# Designing a minibinder for a Psychrobacter DUF4878 protein

The target is a DUF4878 domain-containing protein from Psychrobacter.

Target sequence: MNHLKKLAAIALLTPLFVACSNAPSESTVEGLIEAQYEQANSMMDDAMANAGNDEMAKAMSGMMEGMMPKLEGVENINCDTTEGDNTYMCTADITQTIAGTSRTNKTNFKVYQVNDEWVLGN

Starting binder sequence: SLEEEIKEKKKKIKQLEKQMKFLEKMLKIMEIQYRIAVNQLKNDGDGDDEDEEYLELLRRNFGRFVRFYLKMKEKLERKLEKVEKALKELEKKQ

Predicted starting complex, target first:
Amino acid sequence: MNHLKKLAAIALLTPLFVACSNAPSESTVEGLIEAQYEQANSMMDDAMANAGNDEMAKAMSGMMEGMMPKLEGVENINCDTTEGDNTYMCTADITQTIAGTSRTNKTNFKVYQVNDEWVLGN
Amino acid sequence: SLEEEIKEKKKKIKQLEKQMKFLEKMLKIMEIQYRIAVNQLKNDGDGDDEDEEYLELLRRNFGRFVRFYLKMKEKLERKLEKVEKALKELEKKQ
Repeated sequence: MNHLKKLAAIALLTPLFVACSNAPSESTVEGLIEAQYEQANSMMDDAMANAGNDEMAKAMSGMMEGMMPKLEGVENINCDTTEGDNTYMCTADITQTIAGTSRTNKTNFKVYQVNDEWVLGN
Repeated sequence: SLEEEIKEKKKKIKQLEKQMKFLEKMLKIMEIQYRIAVNQLKNDGDGDDEDEEYLELLRRNFGRFVRFYLKMKEKLERKLEKVEKALKELEKKQ
């Protein structure tokens, strides 16, 4: 009797966490935001691979690195359902640094699923 | 040889075209990231003087990059024009 009640309580808490079962995880949302900031690095790496040791490409990448926003952190991620299927309205506290100045702002954005992949919206 | 010189000019043209495409991608990425940074400030819905100063910094930083982009684009276009003219002269000798 008491053993079954403990198991039922654990199971009830488990469904409570699964109440957002189709929602993207915090790590998924953080990864999408990180990918947005890392997009330039990926494109730069591809271009440098095609250009080799081109002095102009190195100069351009150095200028870009000094001017691009740098993601410092993503905190307080919260996603709620919307009227659309597989679409969530999310908020997060995003900290970024530009030219040595850091700011944290609360940002709203959509996250939705296409072909089992999560995509960051506006 | 003439054939080798022609081949090298064609290779240089391809290299310059790739550099111009790379530069265009860099501008697009900067535009997207500038919009992301600006939207984060406006989505607070409660701007203050520090947010306005930070927004002005973002605008100036992006403007500086656009000027850099335009200068680099002009340099690449001039180099491409010179190499294309040189290639044309070599091909007349064939």

All structures and binding outcomes here are computed predictions, not measurements.

## The contacts with the target's strands

The first candidate changes glycine 45 to glutamate in the binder's loop, where the glycine has no consistent target contact. Computed binding holds steady. Glu45 hydrogen-bonds to the target's Asn108 and, backbone to backbone, to Lys106, but such exposed bonds may merely replace bonds to water. The mutation is not kept.

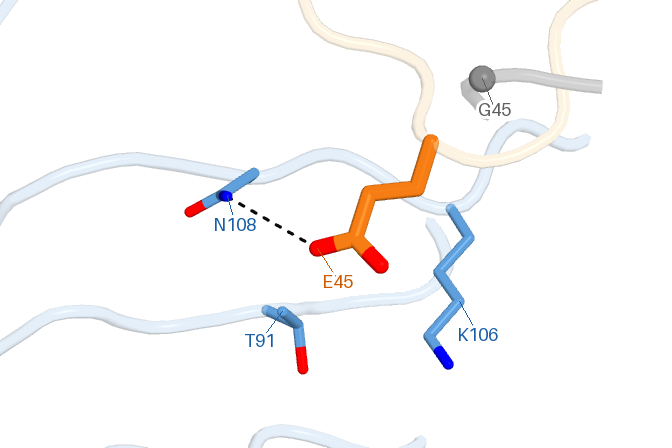
Glycine 45 to glutamate near the target's Lys106 and Asn108, with the old side chain gray, the new one orange and target residues blue. Throughout, dashed lines are the polar contacts of just the one model drawn; the description keeps to bonds found in a majority of the models.

Next is tyrosine 54 to glutamate, in the binder's second helix. The tyrosine lies against the target's Ile98, Thr101 and Arg103 and hydrogen-bonds to Thr101's backbone. This mutation is expected to hurt, and the binder cannot be placed reliably. Losing the ring while adding a charge near Ile98 may be responsible.

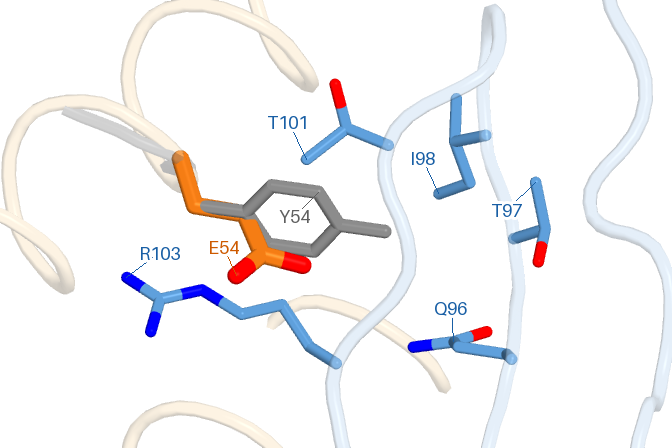
Tyrosine 54 to glutamate, overlaid on the earlier pose, near the target's Ile98, Thr101 and Arg103.

## Across the two binder helices

One candidate combines leucine 23 to phenylalanine, glutamine 33 to proline, isoleucine 36 to phenylalanine and arginine 64 to lysine. The original residues meet the target's Met60, Pro69, Gln36 and, faintly, Met67, respectively. The modelled interface is about as good as before. The binder shifts, with Phe36 reaching the target's Ile94, Thr107, Phe109 and Leu120, while Phe22 and Met30 lose methionine contacts. Gains and losses may cancel, and none of the mutations is retained.

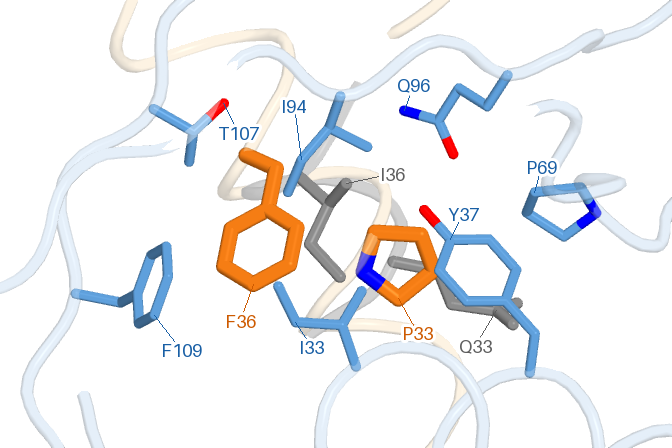
Isoleucine 36 to phenylalanine and glutamine 33 to proline, with the old binder overlaid on the new pose, near the target's Tyr37, Pro69, Ile94 and Phe109.

Methionine 26 to glutamate replaces a first-helix residue nestled against the target's Met44 and Met64. Computed binding goes down, and no dependable pose emerges. Burying a carboxylate among methionines probably strips its water without supplying a polar partner, so Met26 stays.

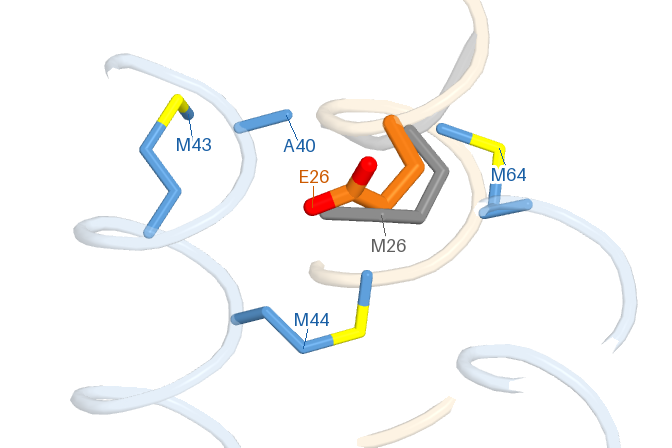
Methionine 26 to glutamate, overlaid on the earlier pose, near the target's Met44 and Met64.

Leucine 58 to phenylalanine enlarges a second-helix residue that rests on the target's Ile98. The modelled interface neither improves nor deteriorates. The ring leaves Ile98 and only grazes Met67, so its bulk apparently buys nothing. Leucine remains.

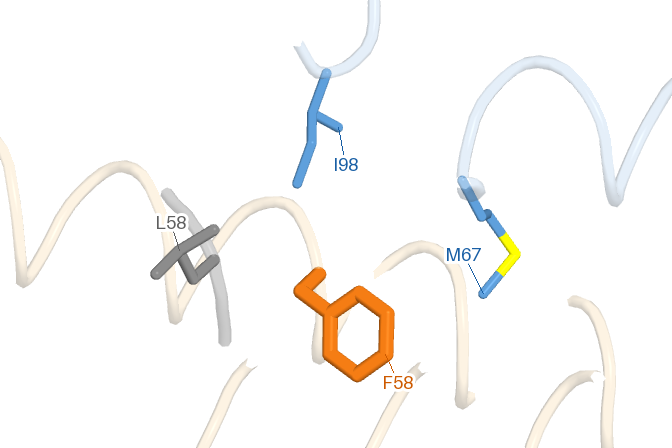
Leucine 58 to phenylalanine, with the target's Met67 and Ile98.

Glutamine 33 to valine alters a first-helix contact with the target's Pro69. Computed binding goes up sharply. Val33 touches Met67 and Met68 as well as Pro69, and the binder's Ile29 and Ile36 gain contacts nearby. A compact nonpolar side chain probably suits this greasy patch better than an amide. This becomes the best design so far.

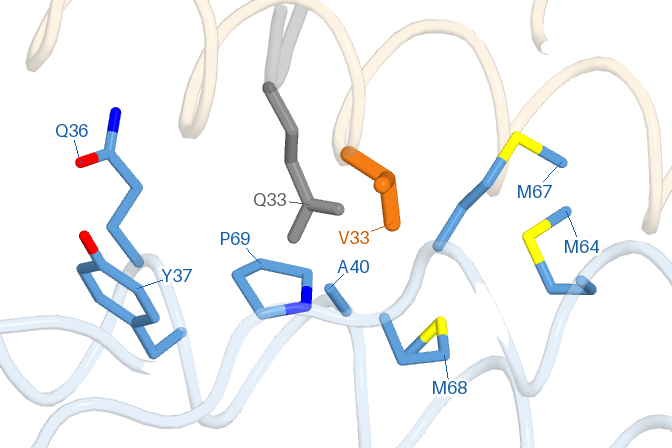
Glutamine 33 to valine beside the target's Met67, Met68 and Pro69.

## The methionine-rich surface and the binder's loop

The next candidate carries leucine 23 to lysine, aspartate 44 to threonine, phenylalanine 65 to methionine and phenylalanine 68 to leucine. Asp44 brushes the target's Lys106, while the others cover a stretch that includes Met56, Met60, Met63, Met64 and Met67. The modelled interface deteriorates severely, and the set is discarded. Lys23 has no lasting contact, Met65 keeps only the target's Met64, and Leu68 only Met60. Thinner hydrophobic coverage is the likely cause, though no single mutation can be blamed.

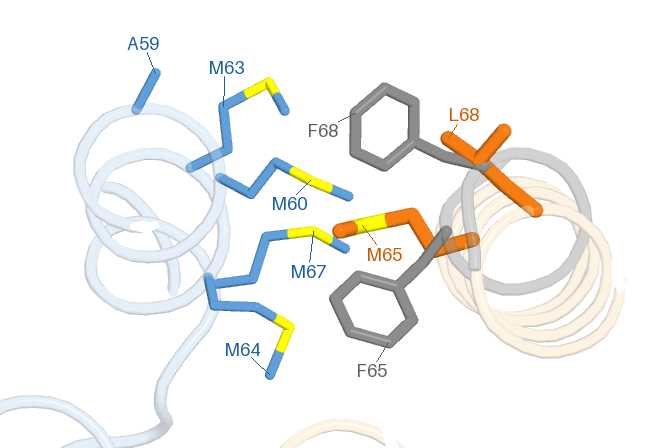
Phenylalanine 65 to methionine and phenylalanine 68 to leucine, facing the target's Met60, Met63, Met64 and Met67.

Phenylalanine 22 to leucine replaces a first-helix ring set among the target's Ala47, Met48, Ala51, Met56, Ala57 and Met60. It is expected to hurt badly. Leucine reaches Asn50 and keeps Ala51 and Ala57, but loses the methionines. Being hydrophobic seems insufficient here without the ring's breadth, so Phe22 stays.

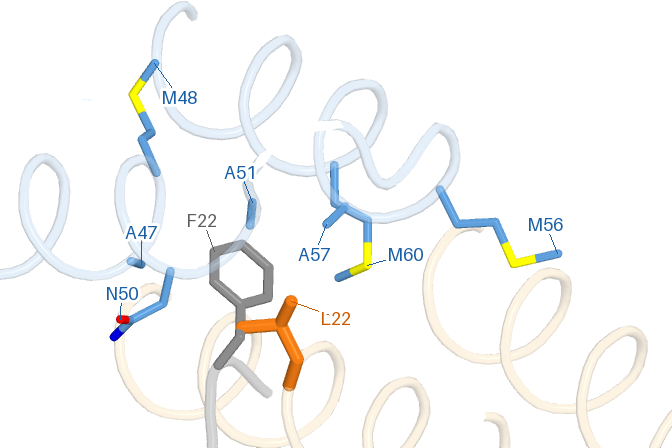
Phenylalanine 22 to leucine among the target's Ala47, Met48, Ala51, Met56, Ala57 and Met60.

On the second helix, phenylalanine 68 to alanine removes a ring touching the target's Ala59, Met60 and Met63. Computed binding goes down. Alanine retains only Met63, presumably leaving the patch poorly covered, and is dropped.

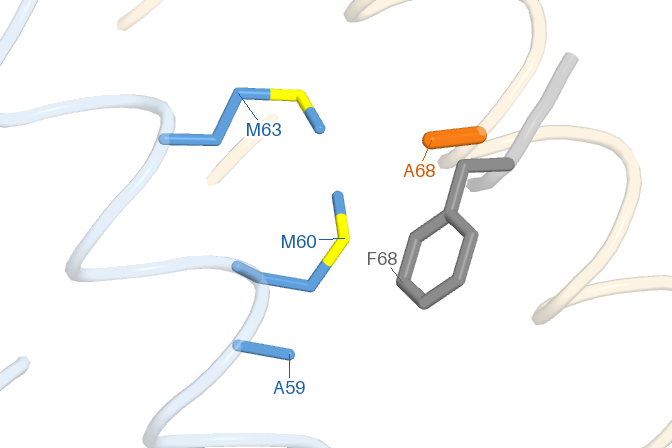
Phenylalanine 68 to alanine opposite the target's Ala59, Met60 and Met63.

Aspartate 44 to glutamate lengthens the loop residue that skims the target's Lys106. Computed binding is essentially unchanged. Glu44 only brushes Asn105 and Lys106, probably staying mostly in water, and is not adopted.

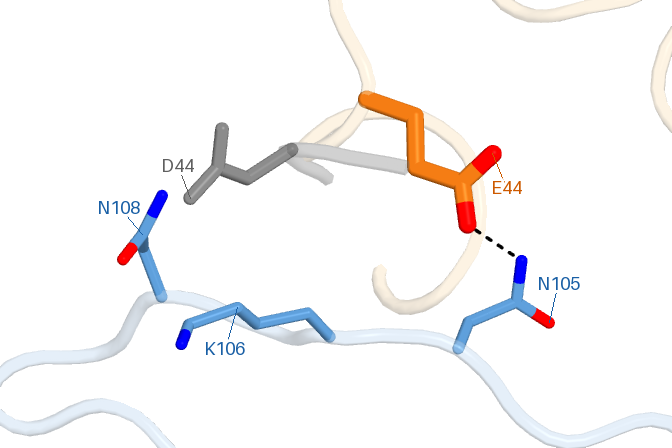
Aspartate 44 to glutamate near the target's Asn105 and Lys106.

Another candidate joins glutamine 19 to histidine, aspartate 44 to tyrosine, glutamate 50 to aspartate and phenylalanine 68 to tyrosine. Gln19 touches the target's Met56, Asp44 skims Lys106, Glu50 forms a salt bridge with Arg103, and Phe68 covers Ala59, Met60 and Met63. The modelled interface deteriorates. His19 hydrogen-bonds to the target's Asp54 and Tyr44 leans on Lys106, but Asp50 loses the salt bridge and Tyr68 holds only Met63. Either loss could contribute, and the set is rejected.

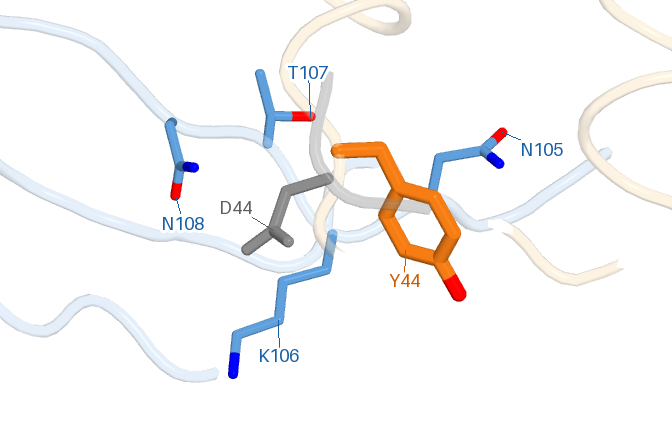
Aspartate 44 to tyrosine near the target's Asn105, Lys106 and Thr107.

## Around the target's Pro69 and the neighboring strands

Isoleucine 36 to tyrosine changes a first-helix residue touching the target's Gln36, Tyr37 and Pro69. Computed binding goes down steeply, leaving the binder's placement uncertain. The ring may not fit this arrangement: phenylalanine was tolerated here earlier, but alongside other mutations and in a shifted pose. Ile36 stays.

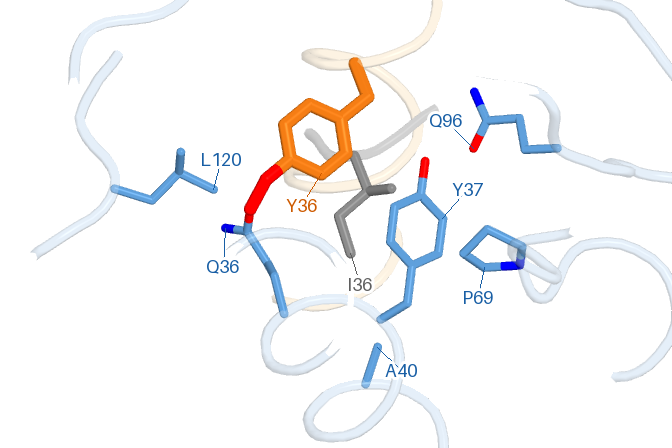
Isoleucine 36 to tyrosine near the target's Gln36, Tyr37 and Pro69.

Next door, alanine 37 to threonine enlarges a residue that hardly reaches the target's Gln96 and Ile98. This is expected to help. Thr37 settles against Pro69 and Ile98, plausibly filling a small gap, although the binder's Val33 loses its contact with Met67. The candidate becomes the best design so far.

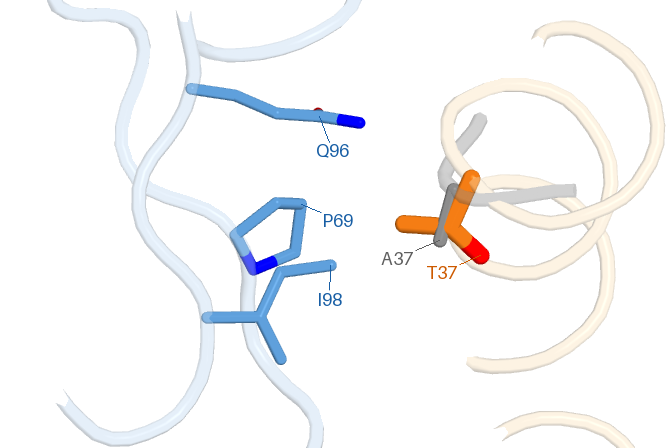
Alanine 37 to threonine beside the target's Pro69, Gln96 and Ile98.

## The flanks of the interface

Lysine 25 to methionine, isoleucine 32 to tyrosine, aspartate 51 to asparagine and tyrosine 54 to glutamine come together. Lys25 touches the target's Ala47, and Ile32 meets Gln39 and Met43. Asp51 forms a salt bridge with the target's Arg103, which Tyr54 also contacts. The modelled interface improves, and all four mutations enter the best design so far.

Met25 extends to the target's Asp46 and Asn50, while Tyr32 adds contact with Gln36 and Ala40 and hydrogen-bonds to Gln36's backbone. Asn51 bonds to Asn105, the binder's Glu50 pairs with Arg103, and Gln54 makes only glancing contact. Broader coverage of the target's helix may explain the gain, but the individual effects cannot be separated. Tyr54 is evidently dispensable in this setting.

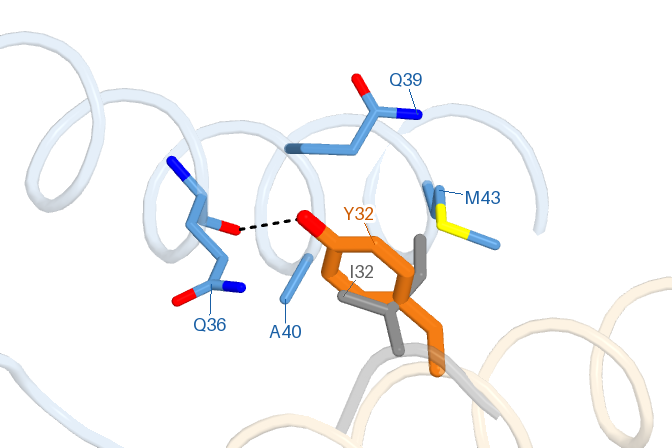
Isoleucine 32 to tyrosine against the target's Gln36, Gln39, Ala40 and Met43.

Leucine 58 to isoleucine reshapes the binder's contact with the target's Ile98. It is expected neither to help nor to hurt. Ile58 meets Ile98 only lightly, suggesting, as phenylalanine did, that this contact contributes little. Leucine is retained.

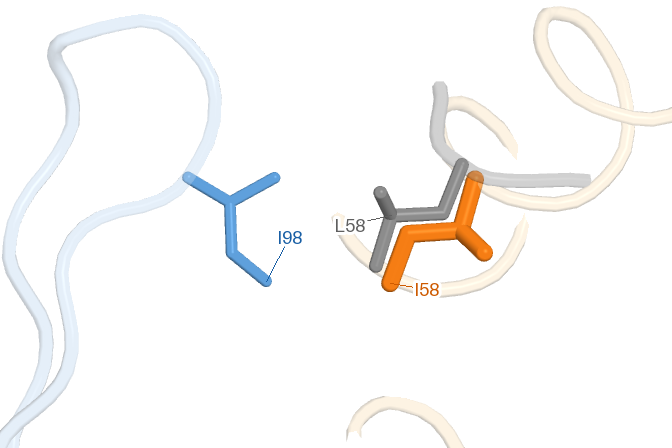
Leucine 58 to isoleucine beside the target's Ile98.

Leucine 41 to valine shortens a first-helix residue that grazes the target's Asn105. Computed binding stays level. Valine is just as peripheral, and new hydrogen bonds from the binder's Gln40 and Asn43 bring no evident benefit. The mutation is not kept.

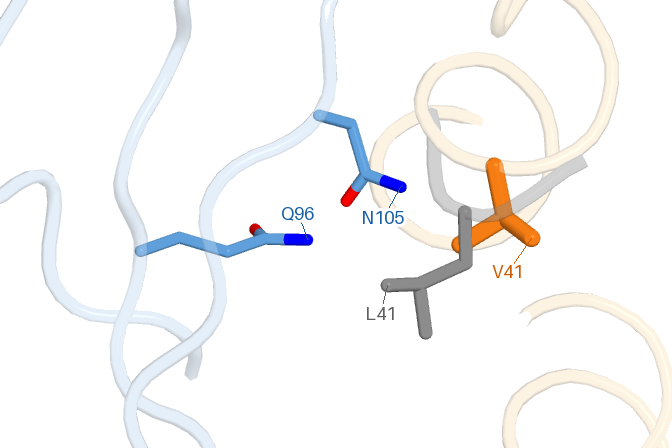
Leucine 41 to valine near the target's Gln96 and Asn105.

## What this target wants from a binder

The best design overall carries Met25, Tyr32, Val33, Thr37, Asn51 and Gln54. Its interface is modelled with confidence, and it is predicted to bind far better than the starting binder.

Final binder sequence: SLEEEIKEKKKKIKQLEKQMKFLEMMLKIMEYVYRITVNQLKNDGDGDDENEEQLELLRRNFGRFVRFYLKMKEKLERKLEKVEKALKELEKKQ

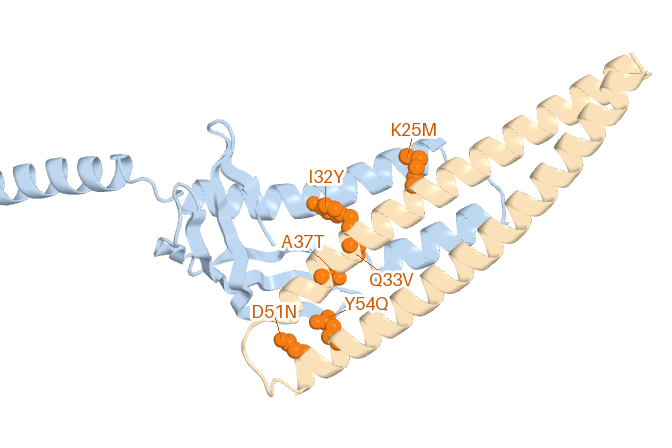
The final complex, with the target pale blue, the binder pale orange and side chains that differ from the start as orange spheres.

The predictions favor broad hydrophobic coverage of the target's methionine-rich helices. On the binder, that means phenylalanine at 22 and 68 and methionine at 26, probably supported by Leu23 and Phe65, which were changed only in combinations. Around the target's Pro69, they favor compact, branched side chains: valine at binder position 33, isoleucine at 36 and threonine at 37.

On the flanks, the binder's Met25, Tyr32, Asn51 and Gln54 are favored as a group, with Glu50 pairing with the target's Arg103. Binder positions 41, 44, 45 and 58 appear indifferent to the single mutations tried.

The predictions argue against shrinking the binder's rings at 22 and 68, putting glutamate at 26 or 54, and placing tyrosine at 36. Extra hydrogen bonds around the loop offer little in these models, which respond much more to how well nonpolar side chains fit the target's hydrophobic surface.